# Fitting a minibinder to a thioesterase, side chain by side chain

The starting design is a 79-residue minibinder that lays two helices against a patch of β-strands on its target, a fluoroacetyl-CoA thioesterase from the PVC group of bacteria. The structures described here are computed, and each effect on binding is a prediction drawn from the modelled interface, with nothing measured in the lab.

Target sequence: MKSAPKIGLEHRRTFTVEQRHLIVFSDDQMPAVLSTPNLILEMEITAREALEPFLDDHERSVGVSLDIAHSAPSLLGFAVTCRARVLGVEGDVVNFQIEASDEIELLSRGHHRRRVVDTARLRRRIEKKQAKRGG

Starting binder sequence: DEDEEEEKEIALEILRELLEEFRESEYSESSKESLIRNIKNLVKYLREEFGIEVEVVFEPYRNSDGEPEPAEFKLRVVQ

The two are predicted to dock like this:
Amino acid sequence: MKSAPKIGLEHRRTFTVEQRHLIVFSDDQMPAVLSTPNLILEMEITAREALEPFLDDHERSVGVSLDIAHSAPSLLGFAVTCRARVLGVEGDVVNFQIEASDEIELLSRGHHRRRVVDTARLRRRIEKKQAKRGG
Amino acid sequence: DEDEEEEKEIALEILRELLEEFRESEYSESSKESLIRNIKNLVKYLREEFGIEVEVVFEPYRNSDGEPEPAEFKLRVVQ
Repeated sequence: MKSAPKIGLEHRRTFTVEQRHLIVFSDDQMPAVLSTPNLILEMEITAREALEPFLDDHERSVGVSLDIAHSAPSLLGFAVTCRARVLGVEGDVVNFQIEASDEIELLSRGHHRRRVVDTARLRRRIEKKQAKRGG
Repeated sequence: DEDEEEEKEIALEILRELLEEFRESEYSESSKESLIRNIKNLVKYLREEFGIEVEVVFEPYRNSDGEPEPAEFKLRVVQ
């Protein structure tokens, strides 16, 4: 990393719930709601963006773990704000607190870890794995 | 120096928040592992960057009426 992010560094990202984010229940009487997988994706992107200013040109971050609770629904057209806050740095791993809220209430809270990786090293790892497949 | 004091206070406040979250998450094992990791890292950070030792203490508490209340976390700065 060019520099280490400070504890308490916070990044926010807002998205609008769109059709592609929804899960539809089999009961036609229920409105479609923001799916857990899409909410998690948006929270992960928020943490990834928080780190980008601290990475060298040959570095990227990859997710290591996610531990969240999705406690409330959100709906088509709602604005959802994701927040990522740095809790600490352990070598090449950054620990985050992550949250998401819509206009009404907290939707999700949890923890996320990201590893900073060298792109040349990762590419070499991937090439070796591809070779083992035979292709 | 003012920036250093602010950094210390932010870390202490986050540590308090994580300890409270740990109490609230007594029903989730995966959340406890993440919280313990981050609590330990903050204690180490405070020691290494600011030279302060922090002790996490669970204290049973009774209110002024003598009725039991949930245990509360207490941080003690050790010189």

The binder's second helix makes most of the contact. Its S30, S31 and S34 hydrogen-bond to the target's D67, while S34, L35 and N38 gather around the target's H111. Further along, binder residues L42 and Y45 rest against I7 in a target loop. From the first helix, E7 and E17 form salt bridges with the target's K6 and R85.

Each trial makes one or more substitutions in the current lead, meaning the best design so far, and is judged against it.

## The second helix beside the target's D67

Trial 1 changes S to L at position 31, which is predicted to strengthen binding. The serine made a backbone hydrogen bond with the target's D67. The leucine instead lies against D67, I68 and G110. Glycine has no side chain, so G110 plausibly leaves room that a larger nonpolar group can fill. Nearby, the binder's N38 settles against the target's H111 and loses its hydrogen bond to N95. This variant becomes the current lead.

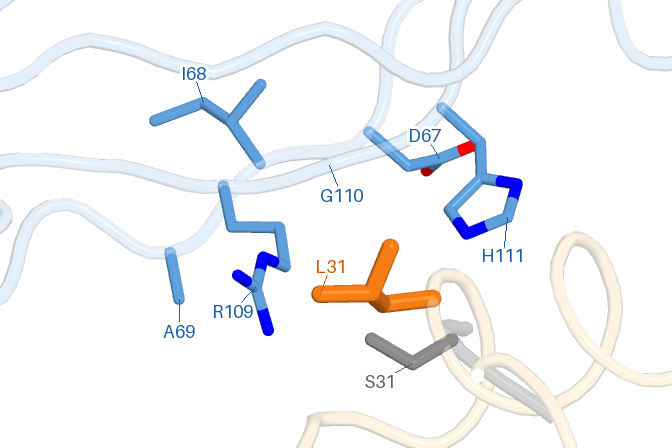
S to L at position 31, with the old side chain in gray, the new one in orange, and target residues including D67, I68 and G110 in blue. The close-ups each come from a single predicted structure, whose polar contacts are dashed; the discussion ignores those that don't recur across predictions.

## Around the target's I7 and L87

Trial 2 swaps I for M at position 14, and the variant looks like a worse binder than the current lead in the prediction. The isoleucine, on the first helix, lay against the target's R85. The methionine reaches I7, G8 and L87 instead, while the binder's R37 loses its contact with the target's R113. Touching more of the target does not help here, perhaps because a flexible chain fits less snugly than a compact, branched one.

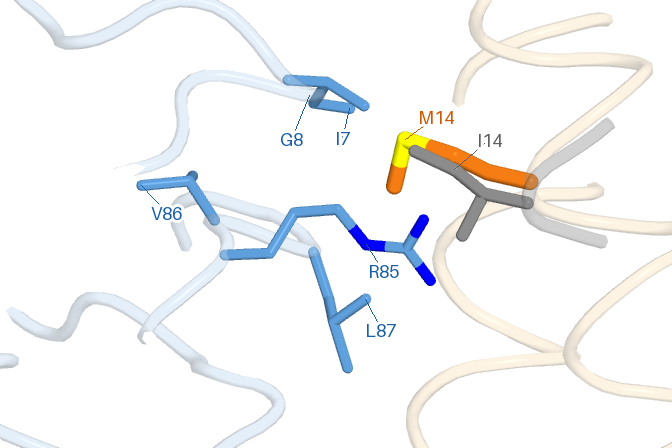
I to M at position 14, beside target residues I7, G8, R85 and L87.

Trial 3 changes L to F at position 42, and predicted binding is worse than that of the current lead. The ring keeps the leucine's contact with the target's I7 and adds L87. Along the same helix, however, R37, N38 and N41 lose their close fit against the target's R113, H111 and E90, respectively. The bulkier side chain may be nudging the helix out of its seat.

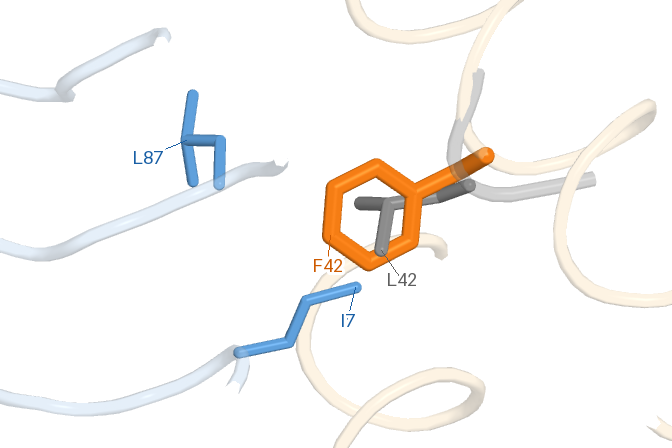
L to F at position 42, with the target's I7 and L87.

## The target's R109, H111 and A69

Trial 4 changes E to D at position 21, and the predicted affinity probably rises above that of the current lead. In that lead, the glutamate hydrogen-bonds to the target's Q97. The aspartate, one carbon shorter, sits against R109 and forms a salt bridge with it, and the binder's E17 now pairs with R109 too. The shorter acid seems to place its charge better for this arginine.

The second helix also adjusts: S34 moves its hydrogen bond from the target's D67 to H111, and N38 regains its bond to N95. D21 joins L31 in the current lead.

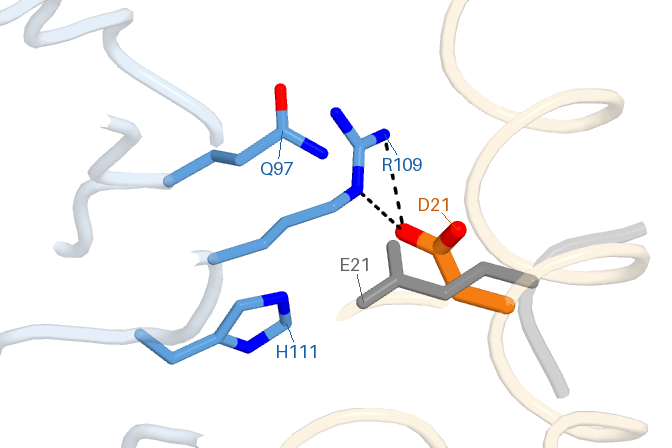
E to D at position 21, among target residues Q97, R109 and H111.

Trial 5 changes S to I at position 34, and the predicted strength of binding shrinks sharply. The serine both touches the target's H111 and hydrogen-bonds to it. Isoleucine keeps the contact but has no hydroxyl to make the bond. The binder's L31 also comes away from the target's G110, and new hydrogen bonds from S28 and the L31 backbone to D67 do not make up the difference. The likely lesson is that this spot suits a small polar side chain.

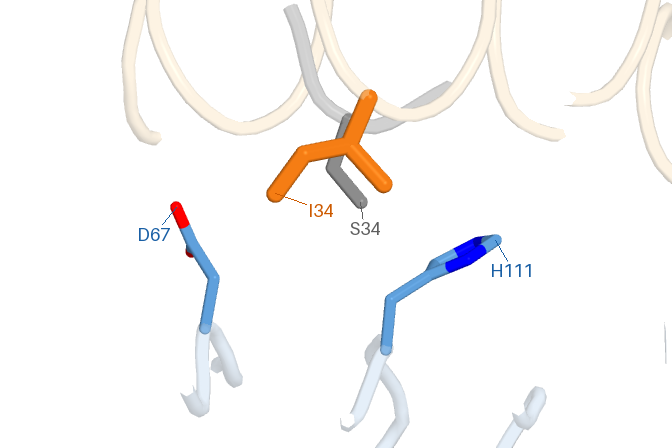
S to I at position 34, next to the target's D67 and H111.

Trial 6 changes Y to F at position 27, in the loop between the helices, and the computed binding call is a loss. Either ring rests on the target's A69, and the only chemical difference is tyrosine's hydroxyl. The binder's D21 loses its snug fit against R109, but the contacts offer no clear explanation for the result.

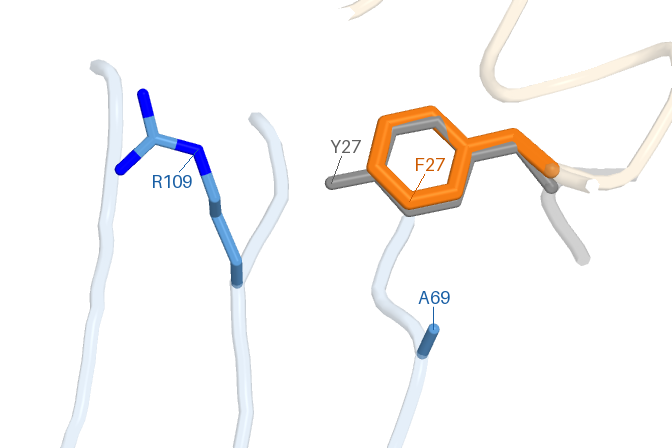
Y to F at position 27, with target residues A69 and R109.

## The binder's first strand and the loop after it

Trial 7 changes E to I at position 59, which is predicted to leave binding essentially unchanged. Neither side chain makes a lasting contact with the target from this strand, so removing the charge has little to act on. The current lead keeps E59.

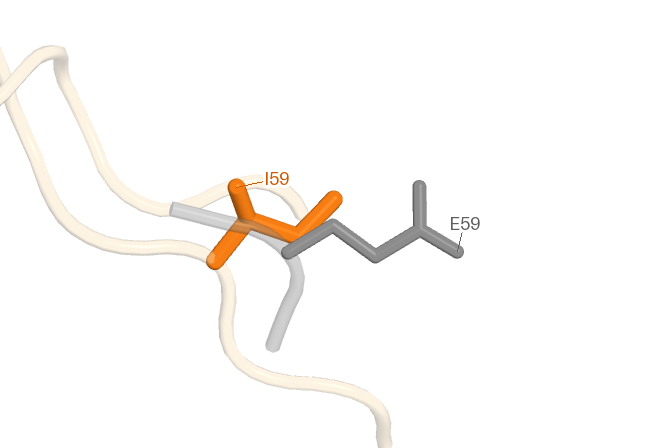
E to I at position 59, with no target residue close enough to draw.

Trial 8 changes P to R at position 60, and the modelled variant looks like neither a better nor a worse binder than the current lead. Trading a rigid proline for a long, charged arginine is a big chemical step, but neither engages the target from this loop. The proline stays.

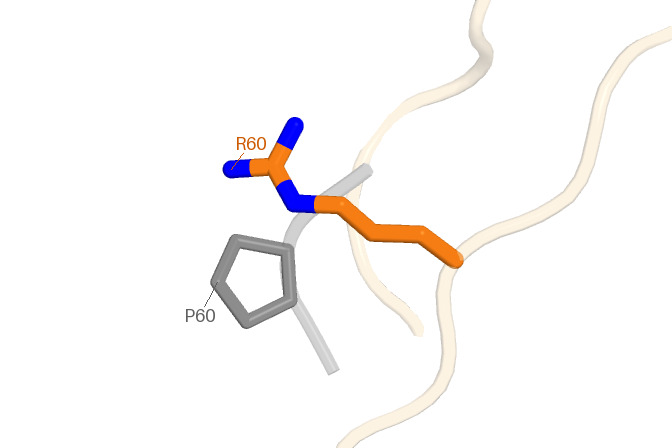
P to R at position 60, with the old binder laid onto the new pose and no target residue near enough to show.

## Along the two helices

Trial 9 combines I to A at position 10 with S to I at position 34, and predicted binding is far worse than that of the current lead. In the lead, I10 only grazes the target's I7 and G8, while S34 bonds to H111. The variant cannot be placed reliably on the target, so there are no new contacts to interpret. The position 34 substitution was costly alone, and the alanine's share is unknown.

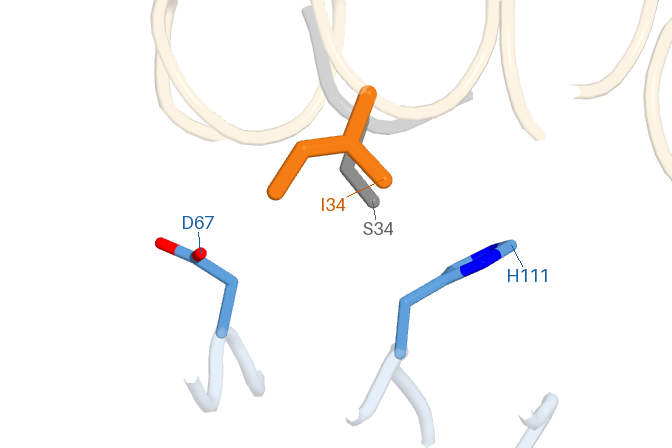
S to I at position 34, shown with the target's D67 and H111.

Trial 10 pairs E to Q at position 9 with L to I at position 35, and the predicted affinity probably climbs above that of the current lead. Position 9 has no lasting target contact in either form. At position 35, isoleucine lies against the target's H111 just as leucine did, though it branches closer to the backbone.

The visible differences are elsewhere. The binder's D21 adds a hydrogen bond to the target's Q97, R37 forms a salt bridge with E90, and N38 lets go of H111. A subtle reseating of the helices could account for this, but neither substitution can be credited separately. Both Q9 and I35 go into the current lead.

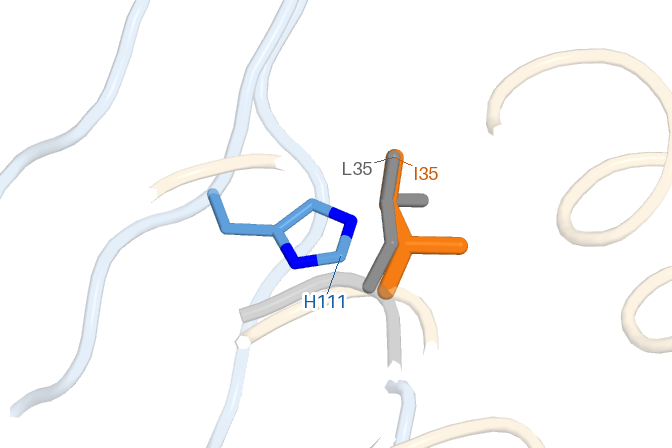
L to I at position 35, beside the target's H111.

Trial 11 makes S to I at position 34 together with V to I at position 77, and the predicted strength of binding falls. I34 touches the target's D67 and H111 but lacks the serine's hydrogen bond to H111. The binder's N38 shifts its own bond from N95 to H111. Position 77, on the second strand, stays clear of the target, which makes position 34 the likelier cause.

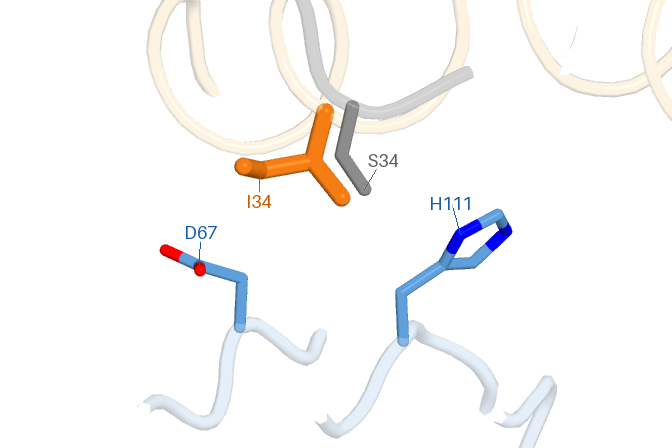
S to I at position 34, with D67 and H111 of the target.

Trial 12 changes L to V at position 31 and Y to V at position 45, and the computed call is a large loss. V31 still meets the target's D67 and H111 but falls short of G110, while V45 only brushes the I7 that tyrosine rested against. The hydrogen bonds from S30 to the target's D67 and from S34 to H111 vanish as well. Shrinking side chains at both ends of the helix probably loosens it, though the cost cannot be divided between them.

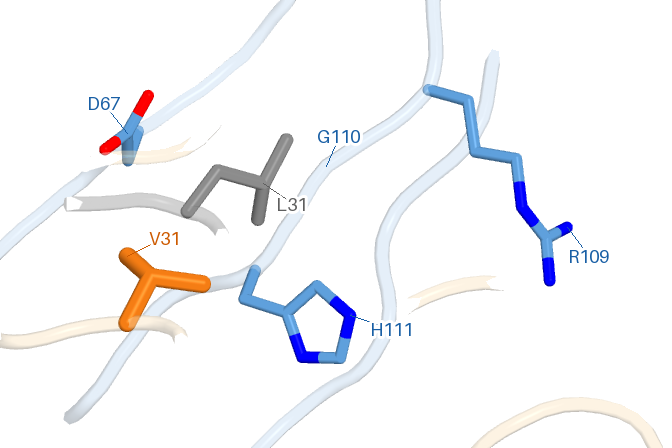
L to V at position 31, near target residues D67, G110 and H111.

## The binder's second strand

Trial 13 changes V to R at position 78, and binding is predicted to stay about the same. This position is next to the binder's C-terminus, and neither residue holds a contact with the target. The current lead keeps its valine.

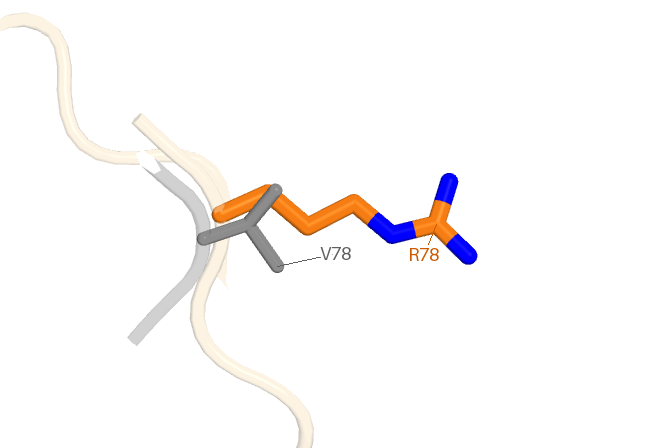
V to R at position 78, with no target residue within drawing range.

## The loop between the helices and its flanks

Trial 14 tries Y to F at position 27 again, now alongside Q9 and I35, and the modelled variant looks about as good a binder as the current lead. The phenylalanine keeps the contact with the target's A69 and also touches R109. The same substitution was a predicted loss in trial 6, so its effect may depend on its surroundings. It brings no gain in either setting, and Y27 stays.

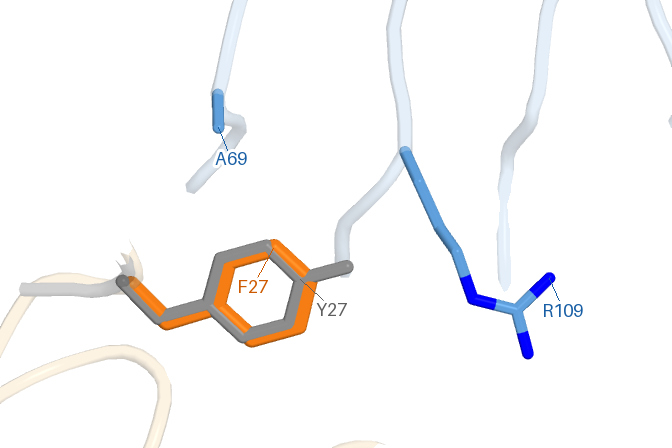
Y to F at position 27, alongside the target's A69 and R109.

Trial 15 combines I to Y at position 14 with S to G at position 28, and predicted binding is worse than that of the current lead. Here the isoleucine rests on the target's I7, whereas the tyrosine spreads across I7, G8, R85 and L87. Meanwhile, the binder's S34 switches its hydrogen bond from H111 to D67, and R37 loses its salt bridge with E90.

As with methionine, wider contact from position 14 comes with losses on the second helix. G28, like the serine it replaces, has no lasting target contact, but it could contribute by making the loop floppier.

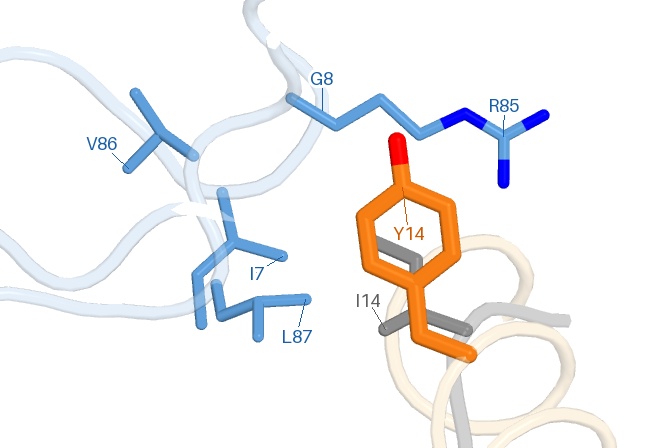
I to Y at position 14, with target residues I7, G8, R85 and L87.

Trial 16 pairs E to P at position 29 with S to I at position 34, and the predicted affinity probably sinks far below that of the current lead. I34 leaves the target's H111 altogether and leans on R113. The binder's Y27 and L31 lose their contacts with A69 and G110, respectively. Position 29 does not engage the target in either form, although a proline could alter how the second helix begins. Its part cannot be separated from the isoleucine's.

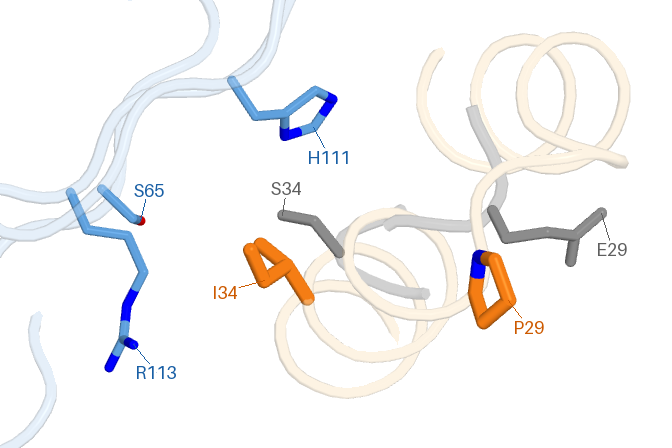
S to I at position 34 and E to P at position 29, with the target's S65, H111 and R113.

## The second helix against D67 and H111

Trial 17 changes E to Q at position 26 and S to N at position 30, and the predicted strength of binding holds about level. Position 26 has no lasting target contact either way. S30 hydrogen-bonds to the target's D67, whereas the asparagine only skims it, which suggests that this bond is dispensable. Neither substitution is kept.

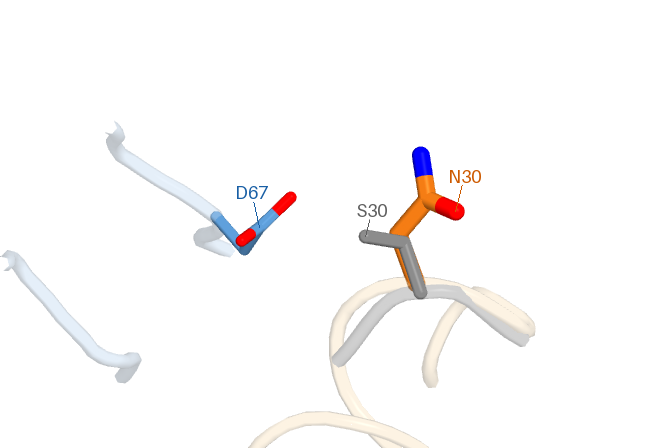
S to N at position 30, beside the target's D67.

Trial 18 changes E to G at position 17 and L to Q at position 31, and the computed call is a large loss. Glycine gives up the glutamate's salt bridges with the target's R85 and R109, and it is also a poor helix former. Glutamine stays against D67 and makes a backbone hydrogen bond there, but loses the leucine's contacts with G110 and H111. The S34 bond to H111 and the R37 bridge to E90 disappear too. Either substitution could plausibly do harm, and this trial cannot tell them apart.

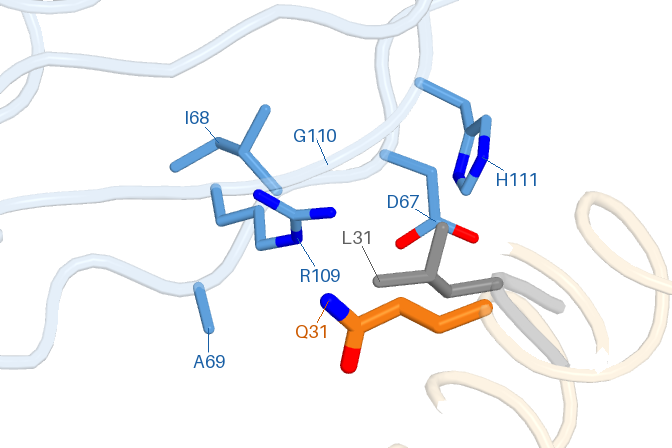
L to Q at position 31, among target residues including D67, G110 and H111.

Trial 19 makes S to I at position 34 on its own, which is predicted to weaken binding. The contacts repeat those of trial 11: isoleucine lies against the target's D67 and H111, the serine's hydrogen bond is gone, and N38 turns from N95 to H111. Position 34 alone is therefore enough to produce a predicted loss in this lead, and the serine stays.

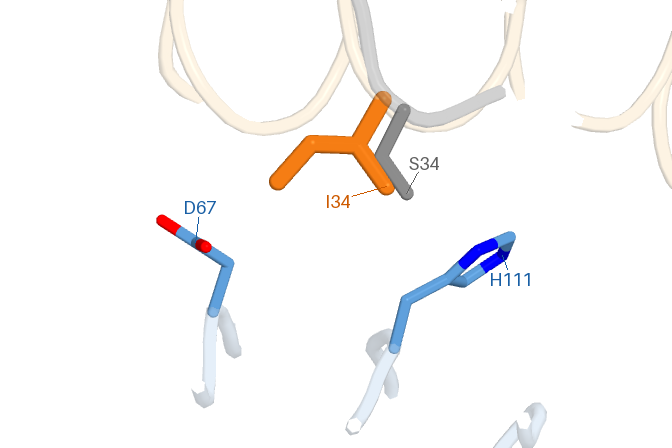
S to I at position 34, drawn with target residues D67 and H111.

## The design as a whole

The best design overall is the one from trial 10. It carries S to L at position 31, E to D at position 21, E to Q at position 9 and L to I at position 35. It is predicted to bind far better than the starting design, and its interface is modelled with confidence.

Final binder sequence: DEDEEEEKQIALEILRELLEDFRESEYSESLKESIIRNIKNLVKYLREEFGIEVEVVFEPYRNSDGEPEPAEFKLRVVQ

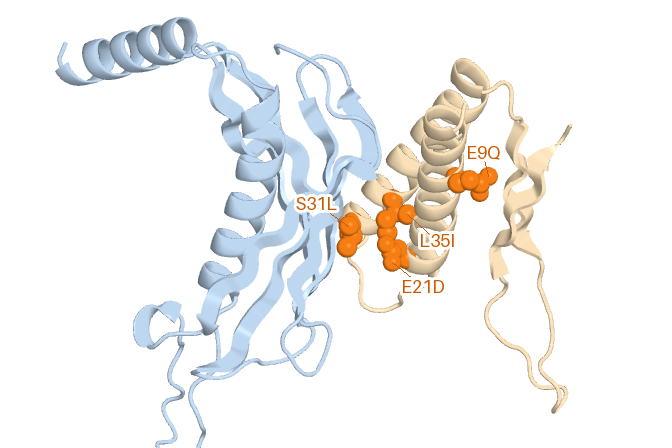
The whole final complex, with the target in pale blue, the binder in pale orange, and the side chains that differ from the start as orange spheres.

## What this target wants from a binder

Around the target's D67, G110 and H111, the predictions favor a nonpolar side chain with leucine's reach at binder position 31 and a small hydrogen-bonding serine at position 34. Isoleucine sits against H111 from position 35, though its benefit is seen only together with Q9. Close by, tyrosine at position 27 covers the target's A69, and phenylalanine offers no advantage.

Facing the target's R85 and R109, the predictions favor acids: a short aspartate at position 21, with glutamate retained at position 17. The modelled interface also links the binder's E7 to the target's K6, R37 and N41 to E90, and N38 to N95, although no trial substitutes those residues. Near the target's I7, the preferred set is I14, L42 and Y45.

The predictions argue most consistently against isoleucine at position 34. They also disfavor methionine at position 14 and phenylalanine at position 42, which touch more of the target while contacts elsewhere slip. Valines at positions 31 and 45 fare badly as a pair, as does G17 with Q31. The substitutions tried away from the interface, at positions 59, 60 and 78, make little predicted difference.